Mutations in a minibinder against BtrW

The target was the bacterial serine/threonine-protein kinase BtrW.

Target sequence: MKEIRLPAKTENLKKVIDFVSSELEIHSCPLRAKFQIELAVEEIFVNIANYAYRPEVGEATVRCSVEGEPLQVTVQFFDRGKEYNPLSREAPDTSLPLEDREIGGLGILLVKKNMDTIDYEYREGKNILTIKKKV

Starting binder sequence: QYPGIPLILYLFLEMPVSDENLEKMYNAIKKRTGDEKIAELYKEAFKEVFKEARKKGEKKITIDDLAKAVEKVRNR

In silico complex, binder last:
Amino acid sequence: MKEIRLPAKTENLKKVIDFVSSELEIHSCPLRAKFQIELAVEEIFVNIANYAYRPEVGEATVRCSVEGEPLQVTVQFFDRGKEYNPLSREAPDTSLPLEDREIGGLGILLVKKNMDTIDYEYREGKNILTIKKKV
Amino acid sequence: QYPGIPLILYLFLEMPVSDENLEKMYNAIKKRTGDEKIAELYKEAFKEVFKEARKKGEKKITIDDLAKAVEKVRNR
Repeated sequence: MKEIRLPAKTENLKKVIDFVSSELEIHSCPLRAKFQIELAVEEIFVNIANYAYRPEVGEATVRCSVEGEPLQVTVQFFDRGKEYNPLSREAPDTSLPLEDREIGGLGILLVKKNMDTIDYEYREGKNILTIKKKV
Repeated sequence: QYPGIPLILYLFLEMPVSDENLEKMYNAIKKRTGDEKIAELYKEAFKEVFKEARKKGEKKITIDDLAKAVEKVRNR
């Protein structure tokens, strides 16, 4: 698995997306899967940046692999911030106009819908979030 | 480079193809980014996607259509 480590700041989102996208392109992943995975990566990383270490800044580690038959993408997110399971959040009301729907909670619902699996674990002082998608 | 844009675009999979909803997409991206240039690029890319969907009698775009349009904007 390849990985990057960087400060959990929204300004670093592009670096995280580029890291994951590069791995997907090397393995010729379909554009549909690439978009779905990048959406998930954005939602997960932004949540870490906004909540894991607040008010401080800490490090996030992102790991990516593309392997197996059928080909499967695995992305993992590690942080040493506050223990927080984003999967415990209830789904928000979708009656809001689209232009106002950048409210938290909706993103994790979409990650669940677009990924084959999403697993959370807190272990040895680390939050560990793993997403997987067959491509 | 465009935080929040993928979520906005994904939500438009729920919406009927129409000029009104294309304008809502433009406005949402402009509001999120503060960048009229990127909002216009997405509007132009999706204008063609919406037009093709309407030709086929489709009420909504597919995620494949969305993904292709996104890559087209990213490669400009």

Every structure here was predicted, and every statement about binding was inferred from those predictions without any measurement.

1. Leu7Met, in the binder's first helix, was predicted to be harmless, with no clear gain. Leucine had rested against target Leu110, while the longer, more flexible methionine also reached target Leu39, Glu43, Ile103 and Leu106. Either hydrophobic side chain seemed to suit this largely nonpolar patch, and the starting design remained the parent.

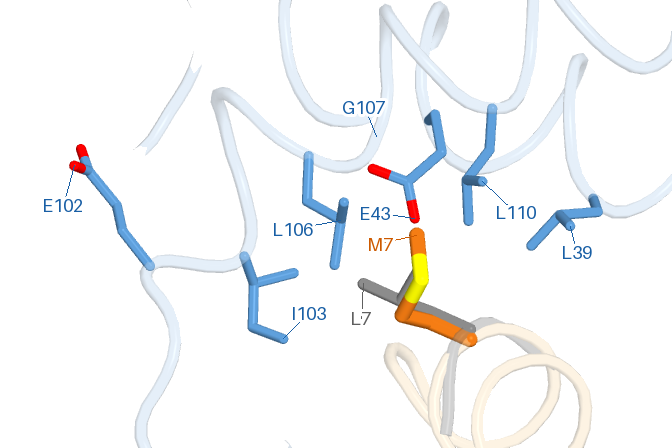
Leu7Met beside target Leu39, Glu43, Ile103, Leu106 and Leu110, with the old side chain in gray, the new one in orange and target residues in blue. Only one of the repeated predictions is pictured each time, with dashes for its possible hydrogen bonds; only those that persist from model to model count as bonds in the text.

2. With Pro3Glu, Gly4Pro and Ile63Val, computed binding went down sharply. In the N-terminal loop, Glu3 gave up proline's contact with target Leu13 and only grazed Ile103. Pro4 touched target Glu42 but, having no backbone NH, lost glycine's hydrogen bond to it. In the fourth helix, the shorter Val63 kept target Arg32 and Phe35 but missed Gln36. New contacts from binder Tyr2 and Leu11 evidently did not compensate, though no single mutation could be blamed.

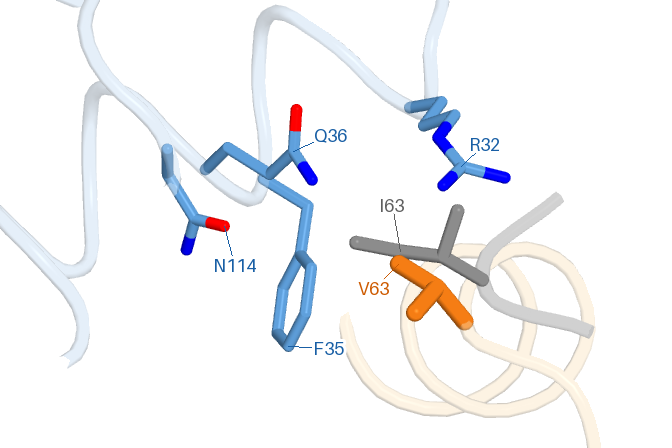
Ile63Val with target Arg32, Phe35, Gln36 and Asn114.

3. The mutant carrying Phe12Met, Lys31Gln and Arg32Val ranked far lower than the parent and could not be placed reliably on the target. Binder Phe12 had lain against target Leu98. In the second helix, binder Lys31 had brushed target Glu99, and binder Arg32 had no consistent partner. Removing two positive charges may have weakened attraction to the target's acidic stretch around Glu99, but the old contacts explained little.

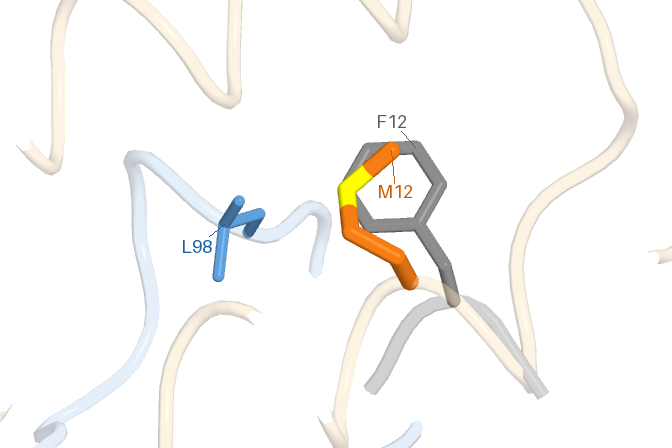
Phe12Met next to target Leu98.

4. Ile5Leu, Pro6Leu and Lys24Arg together were predicted to be advantageous, and this mutant became the parent. Proline at position 6, near the start of the first helix, had touched target Phe35 and Glu42. Leucine added Glu38 and Leu39, along with a backbone hydrogen bond to Glu42, plausibly through the NH that proline lacks. Binder Gln1 and Pro3 also gained contacts. Position 5 still only skimmed Glu42 and position 24 had no regular partner, so Leu6 was the likeliest contributor, although it was not tested alone.

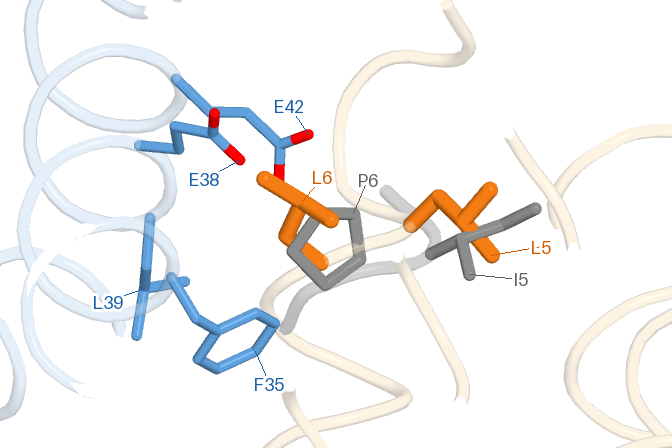
Pro6Leu and Ile5Leu with target Phe35, Glu38, Leu39 and Glu42.

5. Leu5His, Leu6Tyr and Lys31His left the ranking about where it was, and the parent was kept. His5 made a backbone hydrogen bond to target Glu42, while Tyr6 retained leucine's contacts and added a hydrogen bond to Glu38. Against this, His31 lost lysine's salt bridge with target Asp100 and its hydrogen bond to the Glu99 backbone. Binder Arg74 gained polar contacts as Gln1 lost its packing, so gains and losses may have cancelled.

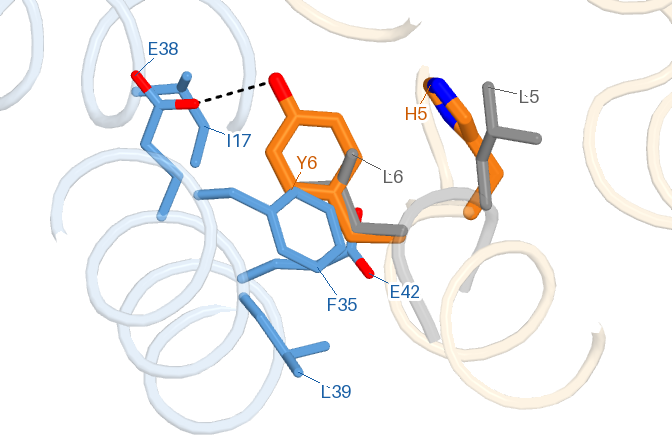
Leu6Tyr and Leu5His with target Ile17, Phe35, Glu38, Leu39 and Glu42.

6. Leu5Lys, Tyr10Asn and Ala67Ile were predicted to be very damaging, and no dependable complex emerged. In the parent's first helix, Tyr10 had spanned target Phe35, Leu39 and Leu110 and hydrogen-bonded to Asn114. A small, polar asparagine would be unlikely to cover that surface. Lysine also brought charge near target Glu42, and isoleucine added bulk where Ala67 had met target Leu31, so the cause remained uncertain.

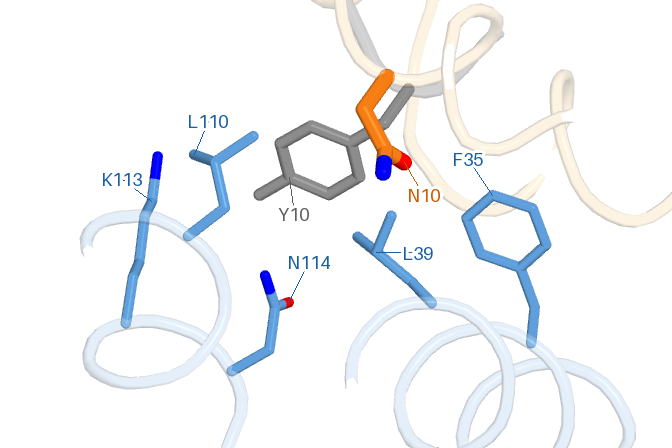
Tyr10Asn laid onto the parent's pose, with target Phe35, Leu39, Leu110 and Asn114.

7. The modelled interface deteriorated severely with Leu6Lys, Tyr10Leu and Asp64Glu, leaving the binder's position unresolved. Lysine put a charge where Leu6 had nestled against target Phe35 and Leu39. Leu10 stayed hydrophobic but lacked tyrosine's reach and its hydroxyl for target Asn114. Glu64 kept the charge that had paired with target Arg32, on a longer side chain. Both poorly ranked mutants that altered position 10 thus lacked its ring, which suggested a role for tyrosine without isolating it.

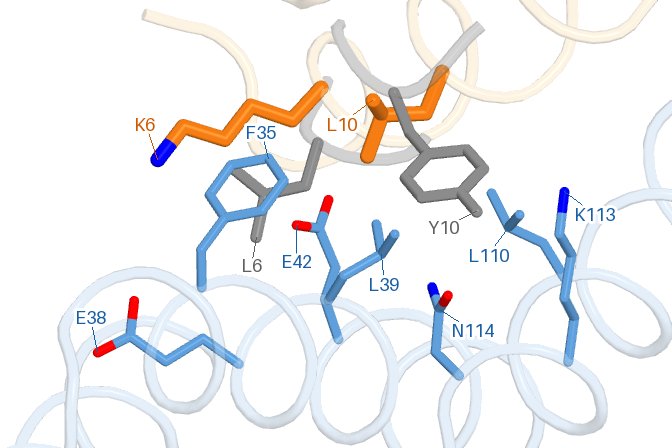
Tyr10Leu and Leu6Lys with target Phe35, Glu38, Leu39, Glu42, Leu110 and Asn114.

8. Gly4His alone ranked higher and was carried forward. Glycine, in the loop just before the first helix, had offered only a backbone hydrogen bond to target Glu42. Histidine hydrogen-bonded to target Glu43 and lay against Val46 and Ile103, while binder Leu5 took up a backbone bond to Glu42. A compact ring that is both polar and able to pack appeared to suit this mixed surface, even though binder Lys31 lost its links to target Glu99 and Asp100.

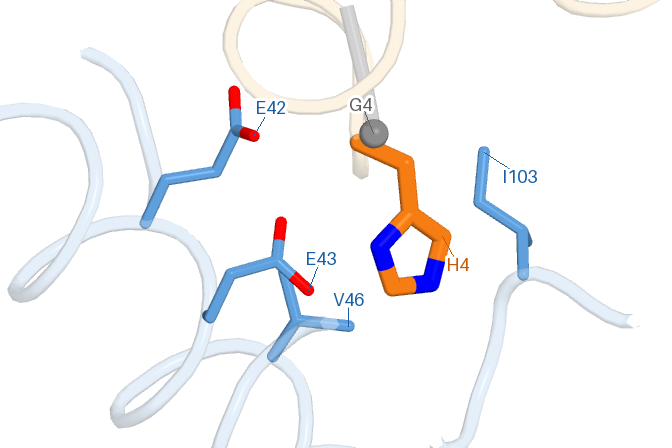
Gly4His with target Glu42, Glu43, Val46 and Ile103.

9. For Leu5Ala, Phe12Lys and Arg24Ile, computed binding fell steeply, with no trustworthy placement of the binder. Leu5 had bonded to target Glu42 through its backbone, which alanine could in principle also do. Phe12 had touched target Leu98, and Arg24, in the second helix, had just reached Glu99. These modest contacts did not account for so large a loss.

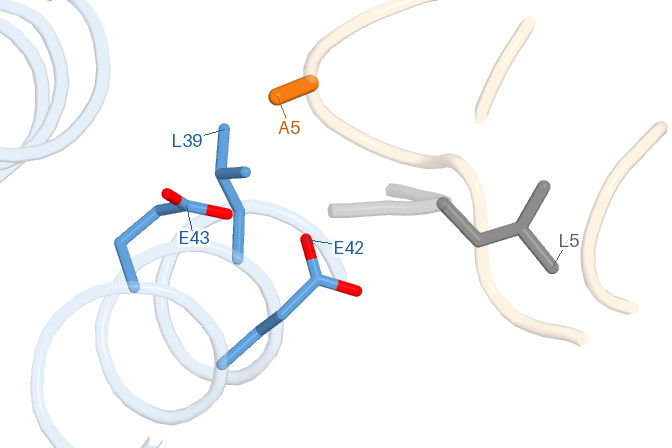
Leu5Ala laid onto the parent's pose, with target Leu39, Glu42 and Glu43.

10. Leu5Arg was predicted to be strongly harmful. Arginine formed salt bridges with target Glu42 and Glu43, but the backbone hydrogen bond at position 5 disappeared, and binder Gln1 came away from target Leu13, Lys14 and Ile17. The long, charged side chain may have unsettled the start of the helix. Gln1 had lost the same contacts in mutant 5 without a net penalty, so that loss was at most a partial explanation.

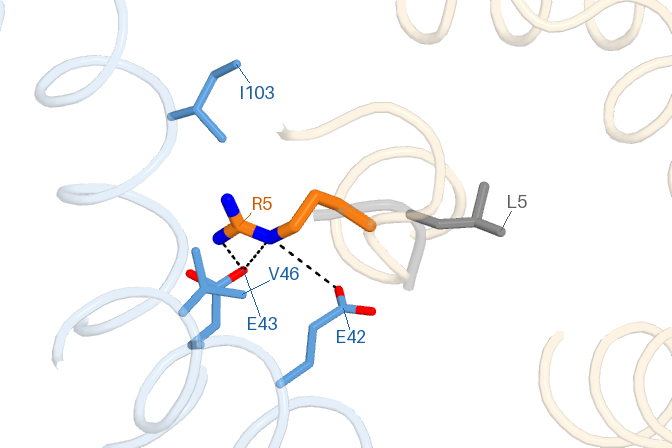
Leu5Arg with target Glu42, Glu43, Val46 and Ile103.

11. Phe12Glu was predicted to be tolerated, and the parent stayed in place. Glutamate, in the first helix, gave up the ring's contact with target Leu98 and found no lasting substitute. Binder Leu7 also lost target Leu106 and Leu110, and binder Glu14 lost its salt bridge with Arg101. That the ranking held suggested Phe12 was peripheral.

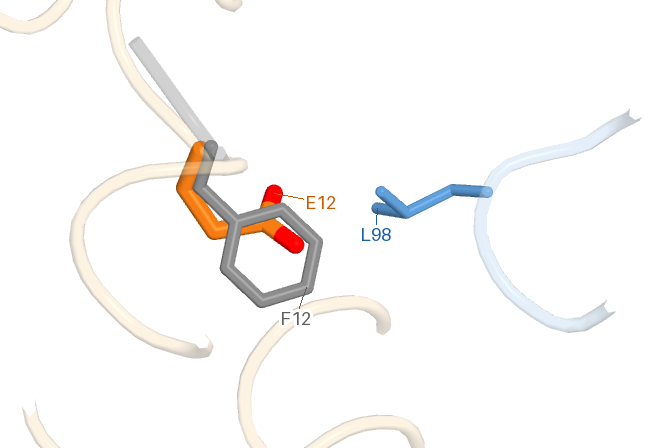
Phe12Glu next to target Leu98.

12. Combining Arg32Val, Lys68Met and Glu71Gly gave a much lower rank. Val32 lost arginine's contact with target Ile103, while Met68, like lysine, hardly reached target Leu31. Gly71, in the fourth helix, shed glutamate's unfavorable proximity to target Glu25 and Glu38, but also its packing against Leu31 and its salt bridge with Lys34. Binder Gln1, Ile63 and Asp64 lost contacts too. Arg32Val had also featured in mutant 3, making it a suspect, but the losses at position 71 could equally have mattered.

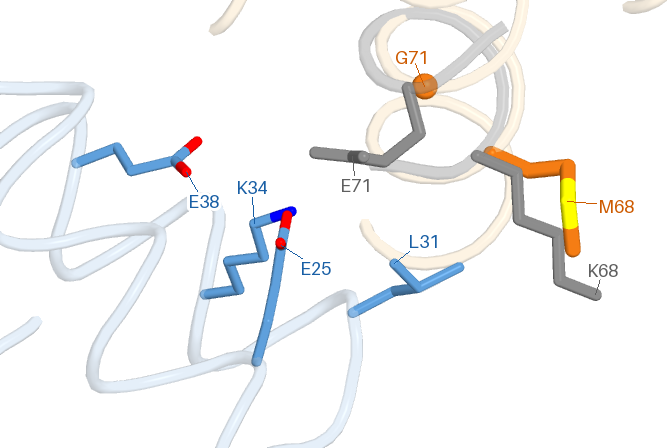
Glu71Gly and Lys68Met with target Glu25, Leu31, Lys34 and Glu38.

13. Glu14Met, in the loop after the first helix, made the modelled interface deteriorate so far that no pose was convincing. Neutral methionine could not replace glutamate's salt bridge with target Arg101. Yet mutant 11 had lost that bridge and ranked like the parent, so the contacts did not explain the result. Glutamate may have mattered for the loop's shape or the binder's charge balance.

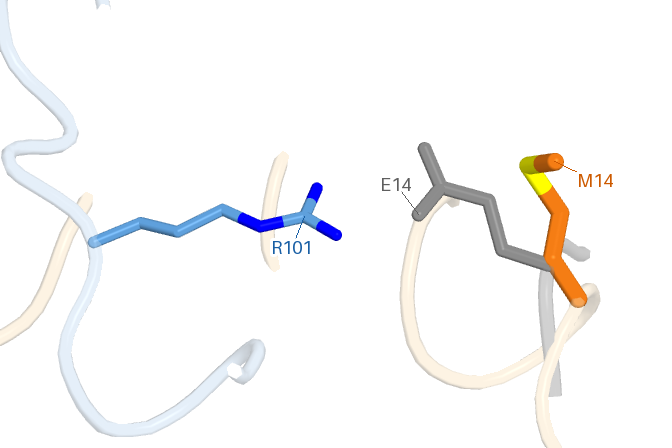
Glu14Met laid onto the parent's pose, next to target Arg101.

14. Arg24Tyr, Asp64Asn and Ala67Asn were together predicted to be highly damaging, and the binding mode became uncertain. Tyrosine removed a positive charge near target Glu99, and Asn64 removed the negative charge that had paired with target Arg32. Asn67 introduced a larger, polar group where alanine had fitted against target Leu31 and Phe35. Any of the three could have contributed.

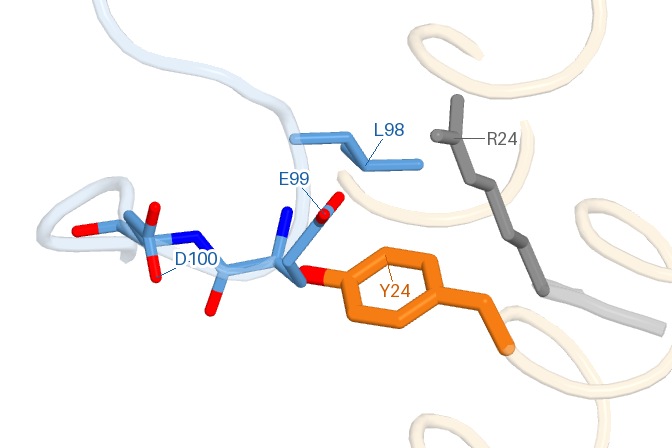
Arg24Tyr laid onto the parent's pose, with target Leu98, Glu99 and Asp100.

15. Phe12Leu made little difference to computed binding and was not adopted. Leucine did not keep the contact with target Leu98, which binder Ala28 picked up, and binder Ile63 lost touch with target Phe35. Since both glutamate and leucine were tolerated at position 12, the large drops in mutants 3 and 9 were probably not due simply to losing its ring.

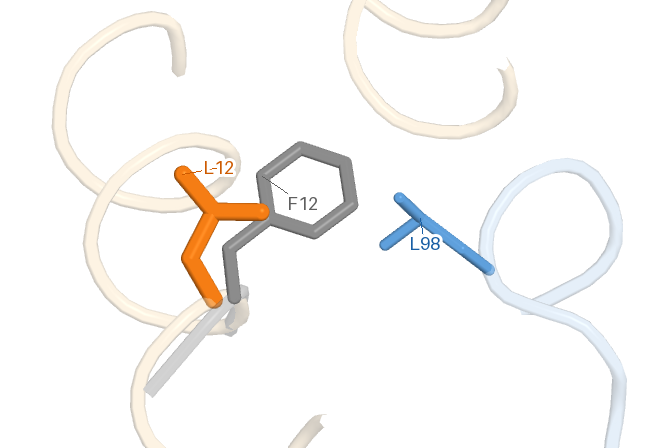
Phe12Leu next to target Leu98.

16. His4Arg, Ile63Val and Asp64Gln ranked far below the parent, yielding no credible docked arrangement. Arginine replaced the ring that had fitted against target Glu43, Val46 and Ile103, and a charge complementary to Glu43 did not rescue the mutant. Valine shortened a side chain that had met target Arg32, Phe35 and Gln36, and glutamine could not form a salt bridge with that arginine. Their separate effects were unknown.

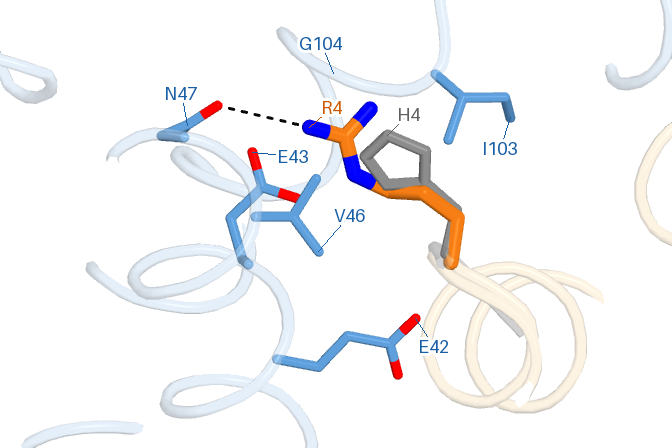
His4Arg with target Glu42, Glu43, Val46 and Ile103.

17. The modelled interface improved with Met15Gln, Lys59Asp and Ala67Gly, and all three were kept. In the loop after the first helix, Gln15 settled against target Leu98, which methionine had only grazed. Loop position 59 had no persistent target contact before or after. Gly67 made lighter contact with target Leu31 and Phe35 than alanine had, while binder Leu9 now reached Phe35, perhaps because the helices could sit differently. Binder Glu14 lost its bridge to target Arg101, and Leu11 and Asp64 lost packing. No mutation could be credited individually.

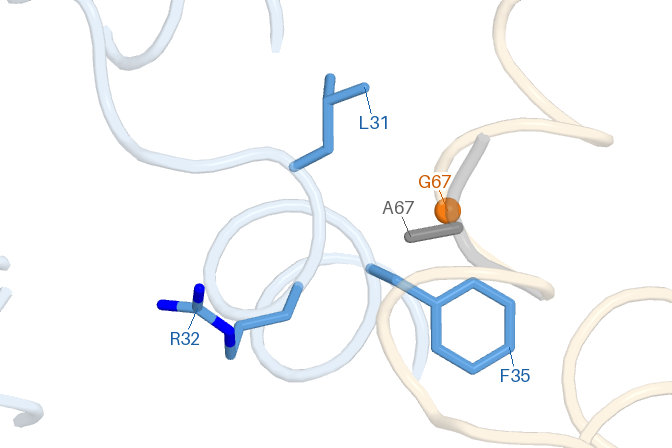
Ala67Gly with target Leu31, Arg32 and Phe35.

Mutant 17 was the best design overall, ranking far higher than the start with a confidently predicted interface. It carried Gly4His, Ile5Leu, Pro6Leu, Met15Gln, Lys24Arg, Lys59Asp and Ala67Gly.

Final binder sequence: QYPHLLLILYLFLEQPVSDENLERMYNAIKKRTGDEKIAELYKEAFKEVFKEARKKGEDKITIDDLGKAVEKVRNR

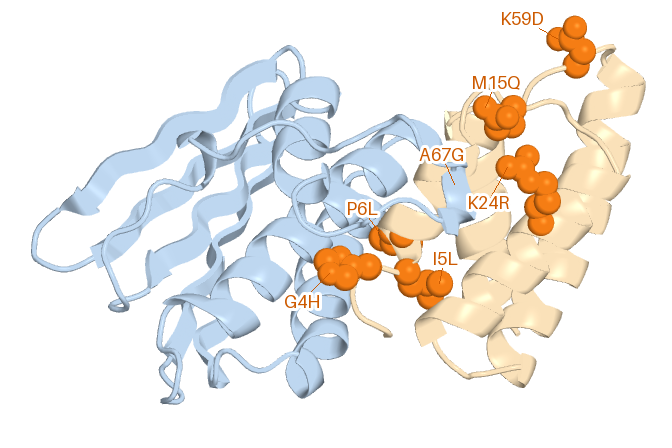
The whole final complex, with the target in pale blue, the binder in pale orange and side chains that differ from the start as orange spheres.

The predictions favored hydrophobic cover for target Phe35, Leu39 and Leu110. Binder Leu6, Leu7, Leu9 and Tyr10 supplied it from the first helix, with Ile63, Leu66 and Val70 meeting Phe35 from the fourth. Position 6 appeared to accept leucine or tyrosine, position 7 accepted leucine or methionine, and Tyr10 also offered a hydrogen bond to target Asn114. Target Glu42 was met by backbone hydrogen bonds from binder positions 5 to 7. Histidine at position 4, against target Glu43, Val46 and Ile103, was the only mutation predicted to be helpful on its own.

Around this core, the best model placed binder Arg24, Lys31 and Arg32 along target residues 99 to 103, and paired binder Glu71 and Arg74 with target Lys34 and Glu38. Position 12 was permissive, while position 67 did best when small, though it was never changed alone.

The predictions argued most directly against arginine at position 5, despite its salt bridges, and methionine in place of Glu14. With less certainty, because these came in combinations, they also disfavored replacing Tyr10 or Asp64, putting valine at 32 or 63, and enlarging the side chain at 67.